# Designing a nanobody against a DUF503 protein

The target is a DUF503 domain-containing protein from a Syntrophomonadaceae bacterium.

Target sequence: MLILYGTIEIFMPYSNSLKAKRKIVNSLVDRLRKRVNLSISEVDYHDLWQRSLIGFAIVNSNQKELEKYVTYINDTLFNYFSDIEITAFDYDIISIENN

Starting nanobody, numbered sequentially along the chain: QVQLQESGGGLVQAGGSLTLSCAVSGLTDSTRTNGWFRQAPGKEREFVAAIDTVTGFTYYTDSVKGRFTISRDNAKNTVFLQMNSLKPEDTAVYYCAAKDRGTVSPNLKVSDMDYWGQGTQVTVSS

Structure prediction before any mutation:
Amino acid sequence: MLILYGTIEIFMPYSNSLKAKRKIVNSLVDRLRKRVNLSISEVDYHDLWQRSLIGFAIVNSNQKELEKYVTYINDTLFNYFSDIEITAFDYDIISIENN
Amino acid sequence: QVQLQESGGGLVQAGGSLTLSCAVSGLTDSTRTNGWFRQAPGKEREFVAAIDTVTGFTYYTDSVKGRFTISRDNAKNTVFLQMNSLKPEDTAVYYCAAKDRGTVSPNLKVSDMDYWGQGTQVTVSS
């Protein structure tokens, strides 16, 4: 069994309120959910107008599929959210053996 | 165990070009980020460029943007740094580095990397 997990840290220079940030973060999360069946949520910086840390996880049996999802996440951020800056995007793919 | 071996360093005149290579051997599927760092005499080792092996995205320190290009030949497990419009300030030992986790960040640090090569000298003369 394989697990892809990671975090995406973003900076939103044009966000001027918590409401504006939440609109951007919700749009990002919703866009990713349309393409990938993943667990995803904001996990830090909830009270900051211009920053968000987003955590995600995906389970699969195939490493190539998980690598494809990394590519989809990365491309979605750069192609559809040009007004944000990705300050870090870290991921790992781990193997968990079944008994 | 991952092993990294740089080649292609040397002496070049300012304005010239040089290509560095890094052969990656051992457990290469586990390395998802490859990069180049450099260390000038009397200075700390600093980030130059990185490539994510999964996405193919590349990242550069500001001082080399537009002049340097990182690439990877997946079939040969080899990472390249094409260095154009070289300046005397680019004189350094260049180190190939890798890490197991994928990192998509413009500011990789020395402490983030898991594996290091031995380094290759690049000298840019006026």

All structures and binding effects here are model predictions, and experiments might show something different.

## The target's strand and its neighbors

Problem: The binder's Gly102 and Val104, in CDR3, form backbone hydrogen bonds with target strand residues Tyr91 and Phe89, respectively. What follows from changing glycine 102 to arginine and valine 104 to threonine?

Solution: The design ranks far lower, with no reliable placement on the target. The backbone pairing may be disturbed, though neither replacement can be singled out.

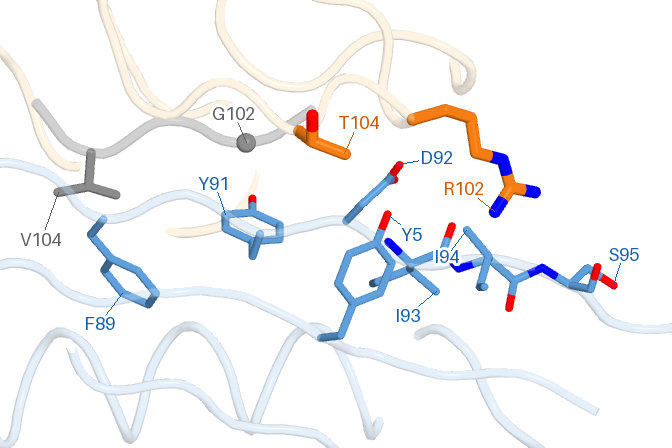
Glycine 102 to arginine and valine 104 to threonine, overlaid on the earlier pose near target Phe89 and Tyr91, with old side chains gray, new ones orange and target residues blue. Only one of the repeated predictions is pictured each time, with dashes for its possible hydrogen bonds; a bond that most other predictions lack is treated as absent in the text.

Problem: In CDR2, Asp52 hydrogen-bonds to target Tyr91, while Val54 rests against Glu67, Val70 and Tyr91. How do aspartate 52 to leucine and valine 54 to leucine fare?

Solution: Predicted binding is improved, and this becomes the working design. Leu52 packs against Phe89 and Tyr91, and Leu54 keeps valine's partners. The binder's Phe57 shifts from Asn74 to Ile86 and Phe89, and its Arg101 gains Tyr5, while Val104 loses packing and Ser105 a hydrogen bond. The pair probably suits this largely nonpolar patch.

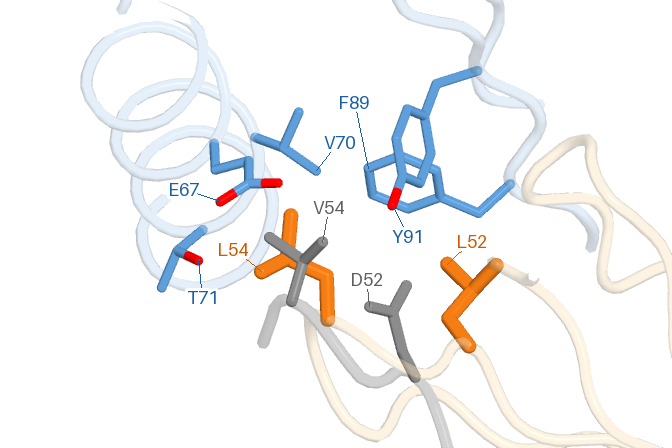
Aspartate 52 to leucine and valine 54 to leucine, beside target Val70, Phe89 and Tyr91.

Problem: The binder's Arg101 forms salt bridges with target Asp90 and Asp92 and hydrogen-bonds to Tyr5. What does arginine 101 to serine do?

Solution: Predicted affinity is lower. Serine touches only Asp92, and the lost charge pairing is the likely cost.

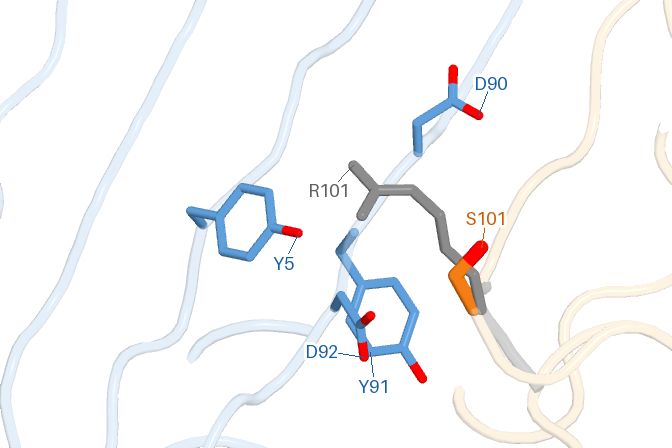
Arginine 101 to serine, near target Tyr5, Asp90 and Asp92.

Problem: The binder's Phe57 lies against target Phe78, Ile86 and Phe89, and its Ser105 against Ala88. What about phenylalanine 57 to aspartate with serine 105 to phenylalanine?

Solution: The predicted effect is strongly negative, leaving no dependable pose. A charge among nonpolar residues may be costly, but the ring at 105 could also contribute.

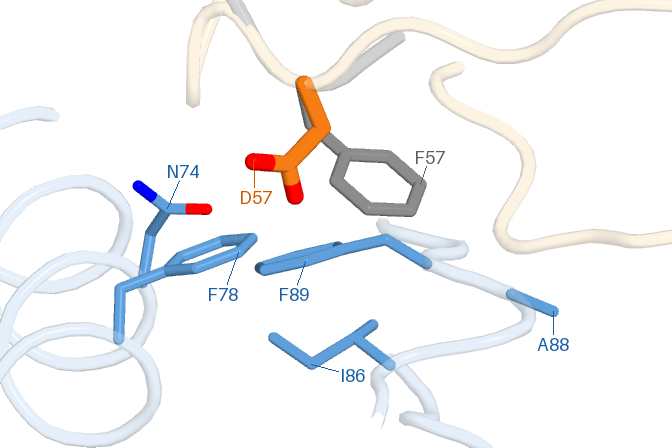
Phenylalanine 57 to aspartate, overlaid on the earlier pose near target Phe78, Ile86 and Phe89.

Problem: With the binder's Ser105 still touching target Ala88, what does serine 105 to histidine do alone?

Solution: Predicted binding is essentially unchanged, and serine stays. Histidine keeps the Ala88 contact, suggesting some room here, although Arg101 loses its Tyr91 contact and Asp92 salt bridge.

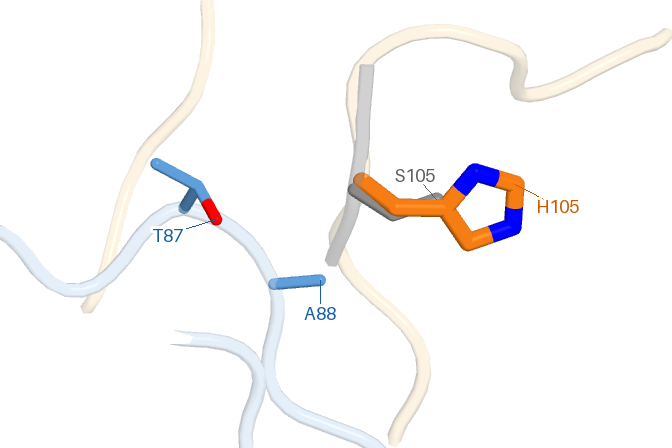
Serine 105 to histidine, beside target Thr87 and Ala88.

## The helix face and the sheet

Problem: The binder's Thr55 sits against Val70 and Asn74 on the target's helix. How does threonine 55 to phenylalanine compare?

Solution: It scores far below the working design, and its position on the target is uncertain. The rigid ring is probably too bulky.

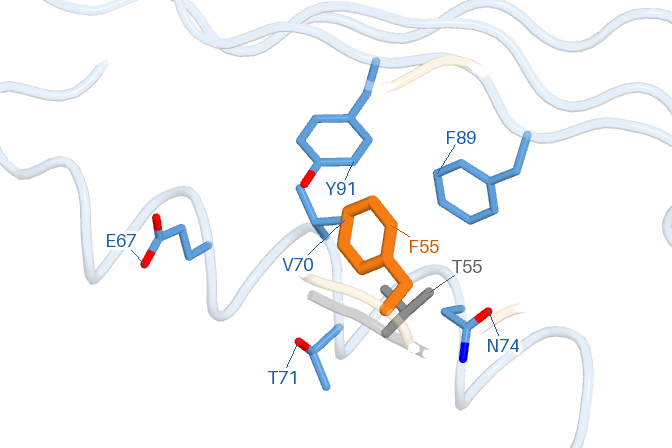
Threonine 55 to phenylalanine, overlaid on the earlier pose near target Val70, Thr71 and Asn74.

Problem: Asn107, in CDR3, has no lasting contact with the target. What comes of asparagine 107 to arginine?

Solution: The design ranks higher and is carried forward. The longer, positive side chain forms a salt bridge with target Glu9. This apparently outweighs both the nearby like charge of target Arg51 and the loss of Leu54's contact with Tyr91.

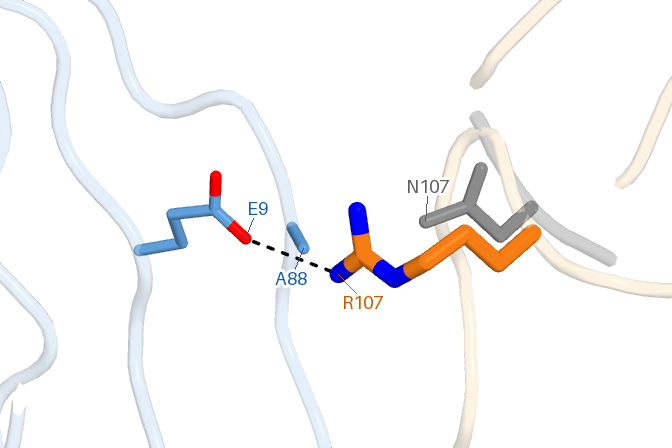
Asparagine 107 to arginine, with target Glu9 and Ala88.

Problem: The binder's Leu54 touches target Glu67 and Val70, and its Thr103 hydrogen-bonds to Asp90. What is the effect of leucine 54 to arginine plus threonine 103 to asparagine?

Solution: Predicted binding is sharply reduced, and no convincing complex emerges. Arginine may fit poorly beside Val70 despite the nearby glutamate, or asparagine may upset the Asp90 bond.

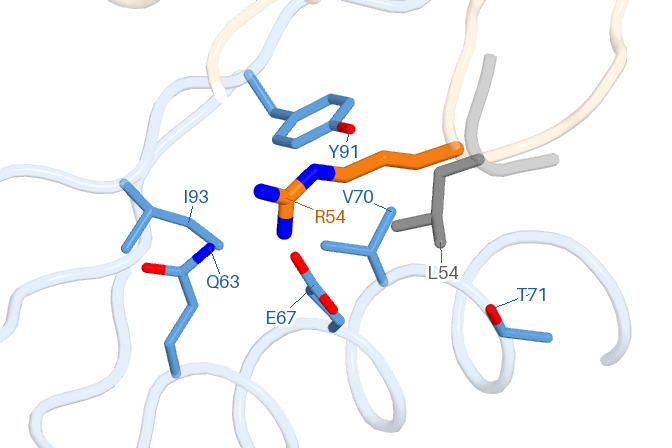
Leucine 54 to arginine, overlaid on the earlier pose near target Glu67 and Val70.

Problem: The binder's Leu52 covers target Phe89 and Tyr91, and its Gly102 pairs with Tyr91's backbone. Where do leucine 52 to threonine and glycine 102 to proline leave the design?

Solution: It ranks much lower, without a trustworthy pose. Proline lacks the amide hydrogen used in strand pairing, and threonine offers less nonpolar surface, so either could be responsible.

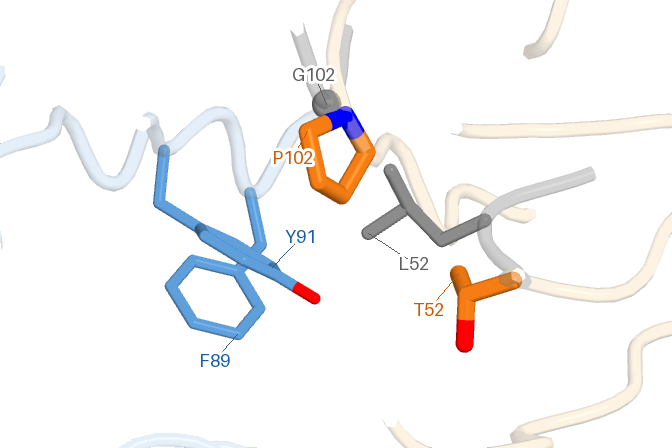
Leucine 52 to threonine and glycine 102 to proline, near target Phe89 and Tyr91.

Problem: Arg32, in CDR1, leans on target Tyr91 and forms a salt bridge with Asp92, while Leu54 meets Glu67 and Val70. What happens with arginine 32 to glycine and leucine 54 to histidine?

Solution: Predicted affinity is far lower, and the binding arrangement is unresolved. Glycine cannot make the salt bridge and histidine is more polar than leucine, but their effects cannot be separated.

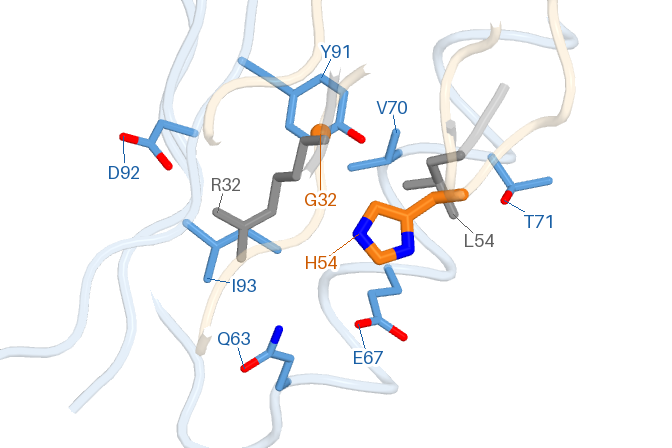
Arginine 32 to glycine and leucine 54 to histidine, with target Glu67, Val70, Tyr91 and Asp92.

## The CDR2 and CDR3 loops

Problem: The binder's Leu54 still rests on target Glu67 and Val70. How does leucine 54 to isoleucine rank?

Solution: It scores below the working design. Isoleucine keeps Glu67 but trades Val70 for Tyr91. The two side chains are the same size, so shape probably matters here.

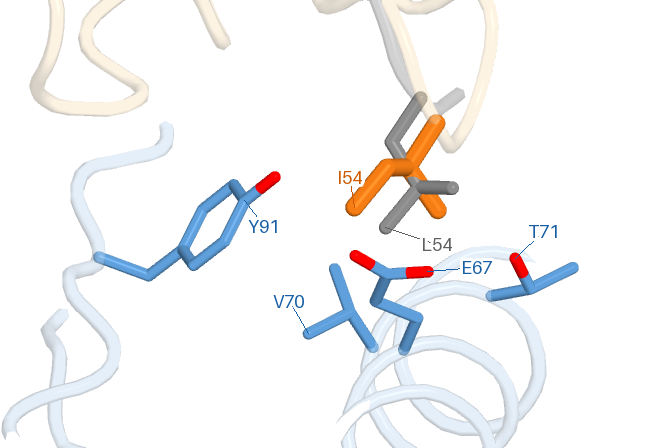
Leucine 54 to isoleucine, among target Glu67, Val70 and Tyr91.

Problem: The binder's Thr55 contacts target Val70 and Asn74. What does threonine 55 to isoleucine bring?

Solution: The predicted effect is positive, and isoleucine joins the working design. It keeps both contacts and adds Thr71 and Phe89, while the binder's Phe57 gains Thr87. A medium-sized nonpolar side chain seems to fill the space between helix and strand where phenylalanine is too large.

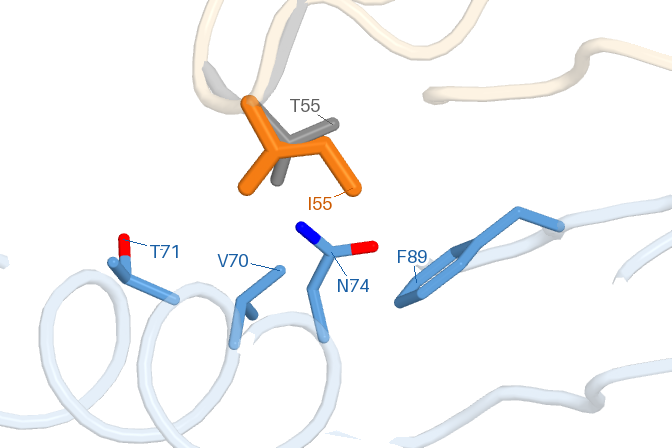
Threonine 55 to isoleucine, among target Val70, Thr71, Asn74 and Phe89.

Problem: The binder's Thr103 hydrogen-bonds to target Asp90. What changes with threonine 103 to serine?

Solution: The design ranks about the same, and threonine is kept. Serine preserves the bond, so the hydroxyl may matter more than the methyl. Arg101 loses both salt bridges, and the contacts do not explain why this costs so little.

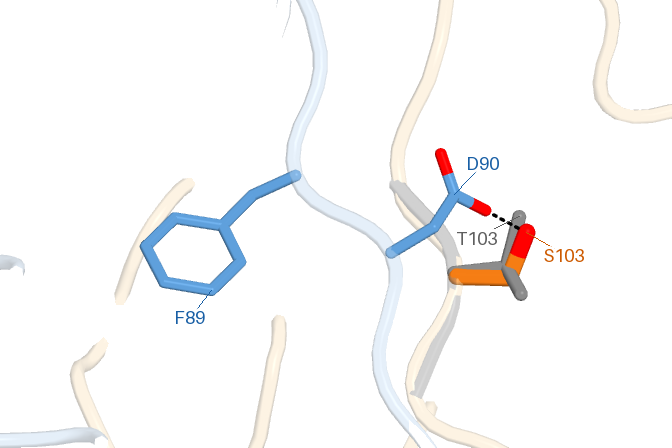
Threonine 103 to serine, beside target Phe89 and Asp90.

Problem: The binder's Ile55 packs against target Val70, Thr71, Asn74 and Phe89. How does isoleucine 55 to glycine fare?

Solution: Predicted binding is reduced. Glycine only grazes Thr71 and Asn74, and Phe57 loses Thr87, consistent with a space that needs filling.

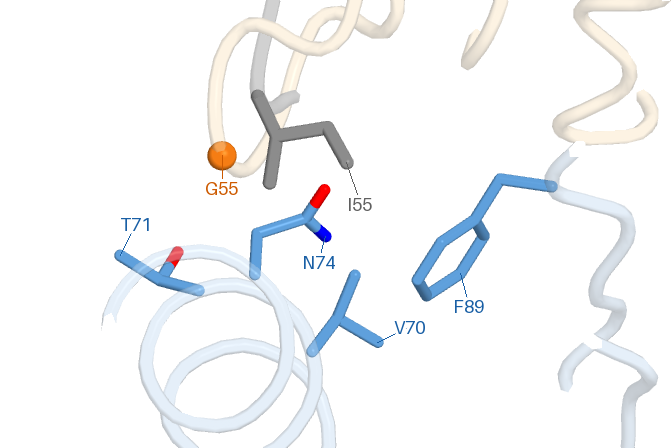
Isoleucine 55 to glycine, near target Val70, Thr71, Asn74 and Phe89.

Problem: The binder's Gly102 hydrogen-bonds to the backbone of target Tyr91. What results from glycine 102 to valine alone?

Solution: The design ranks far lower and cannot be placed with confidence. Arginine and proline here accompany the same outcome, suggesting that the pairing needs glycine's small size or backbone flexibility.

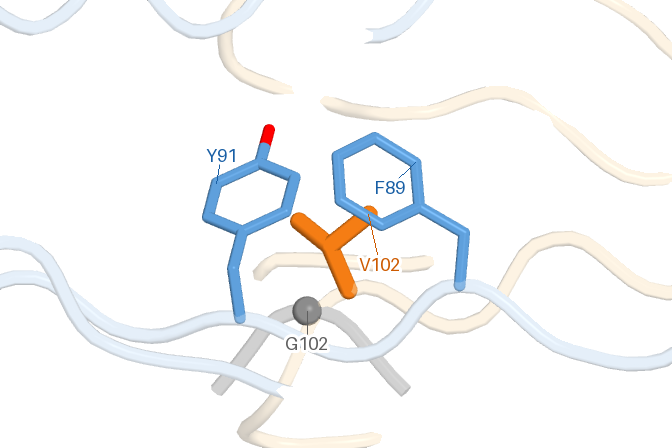
Glycine 102 to valine, beside target Phe89 and Tyr91.

Problem: Asp100, in CDR3, makes no consistent target contact. What does aspartate 100 to arginine do?

Solution: Predicted affinity is about the same, and aspartate remains. Arginine finds no steady partner either, which probably explains why reversing the charge matters little.

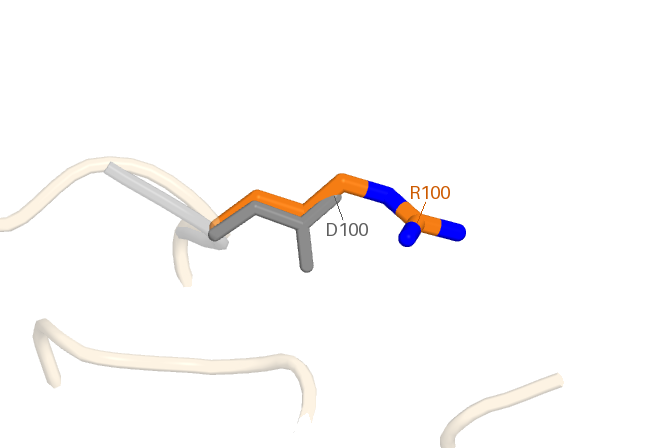
Aspartate 100 to arginine, with no target residue close enough to draw.

## The whole interface

The best design carries aspartate 52 to leucine, valine 54 to leucine, threonine 55 to isoleucine and asparagine 107 to arginine. It ranks far higher than the start, with moderate confidence in its predicted interface.

Final sequence: QVQLQESGGGLVQAGGSLTLSCAVSGLTDSTRTNGWFRQAPGKEREFVAAILTLIGFTYYTDSVKGRFTISRDNAKNTVFLQMNSLKPEDTAVYYCAAKDRGTVSPRLKVSDMDYWGQGTQVTVSS

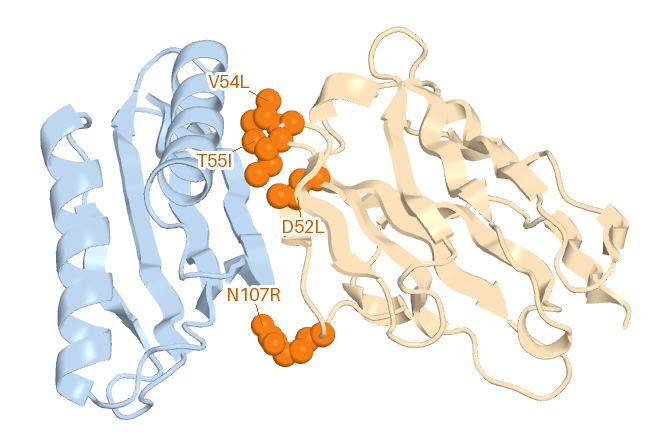
The final complex, with the target pale blue, the binder pale orange and side chains that differ from the start as orange spheres.

The predictions favor a binder whose CDR3 backbone pairs with the target's strand at Phe89 and Tyr91, with glycine at binder position 102 and a small hydroxyl side chain at 103 for Asp90. Across the target's Val70, Ile86, Phe89 and Tyr91, they favor nonpolar CDR2 residues: the Leu52 and Leu54 pair, Ile55 and probably Phe57.

The target's acidic residues suit binder arginines, at 101 for Asp90 and Asp92, at 107 for Glu9 and, less certainly, at 32 for Asp92. Binder positions 100 and 105 appear more tolerant. The predictions argue against adding a side chain at 102, isoleucine at 54, a bulky ring or glycine at 55, and shortening Arg101 to serine.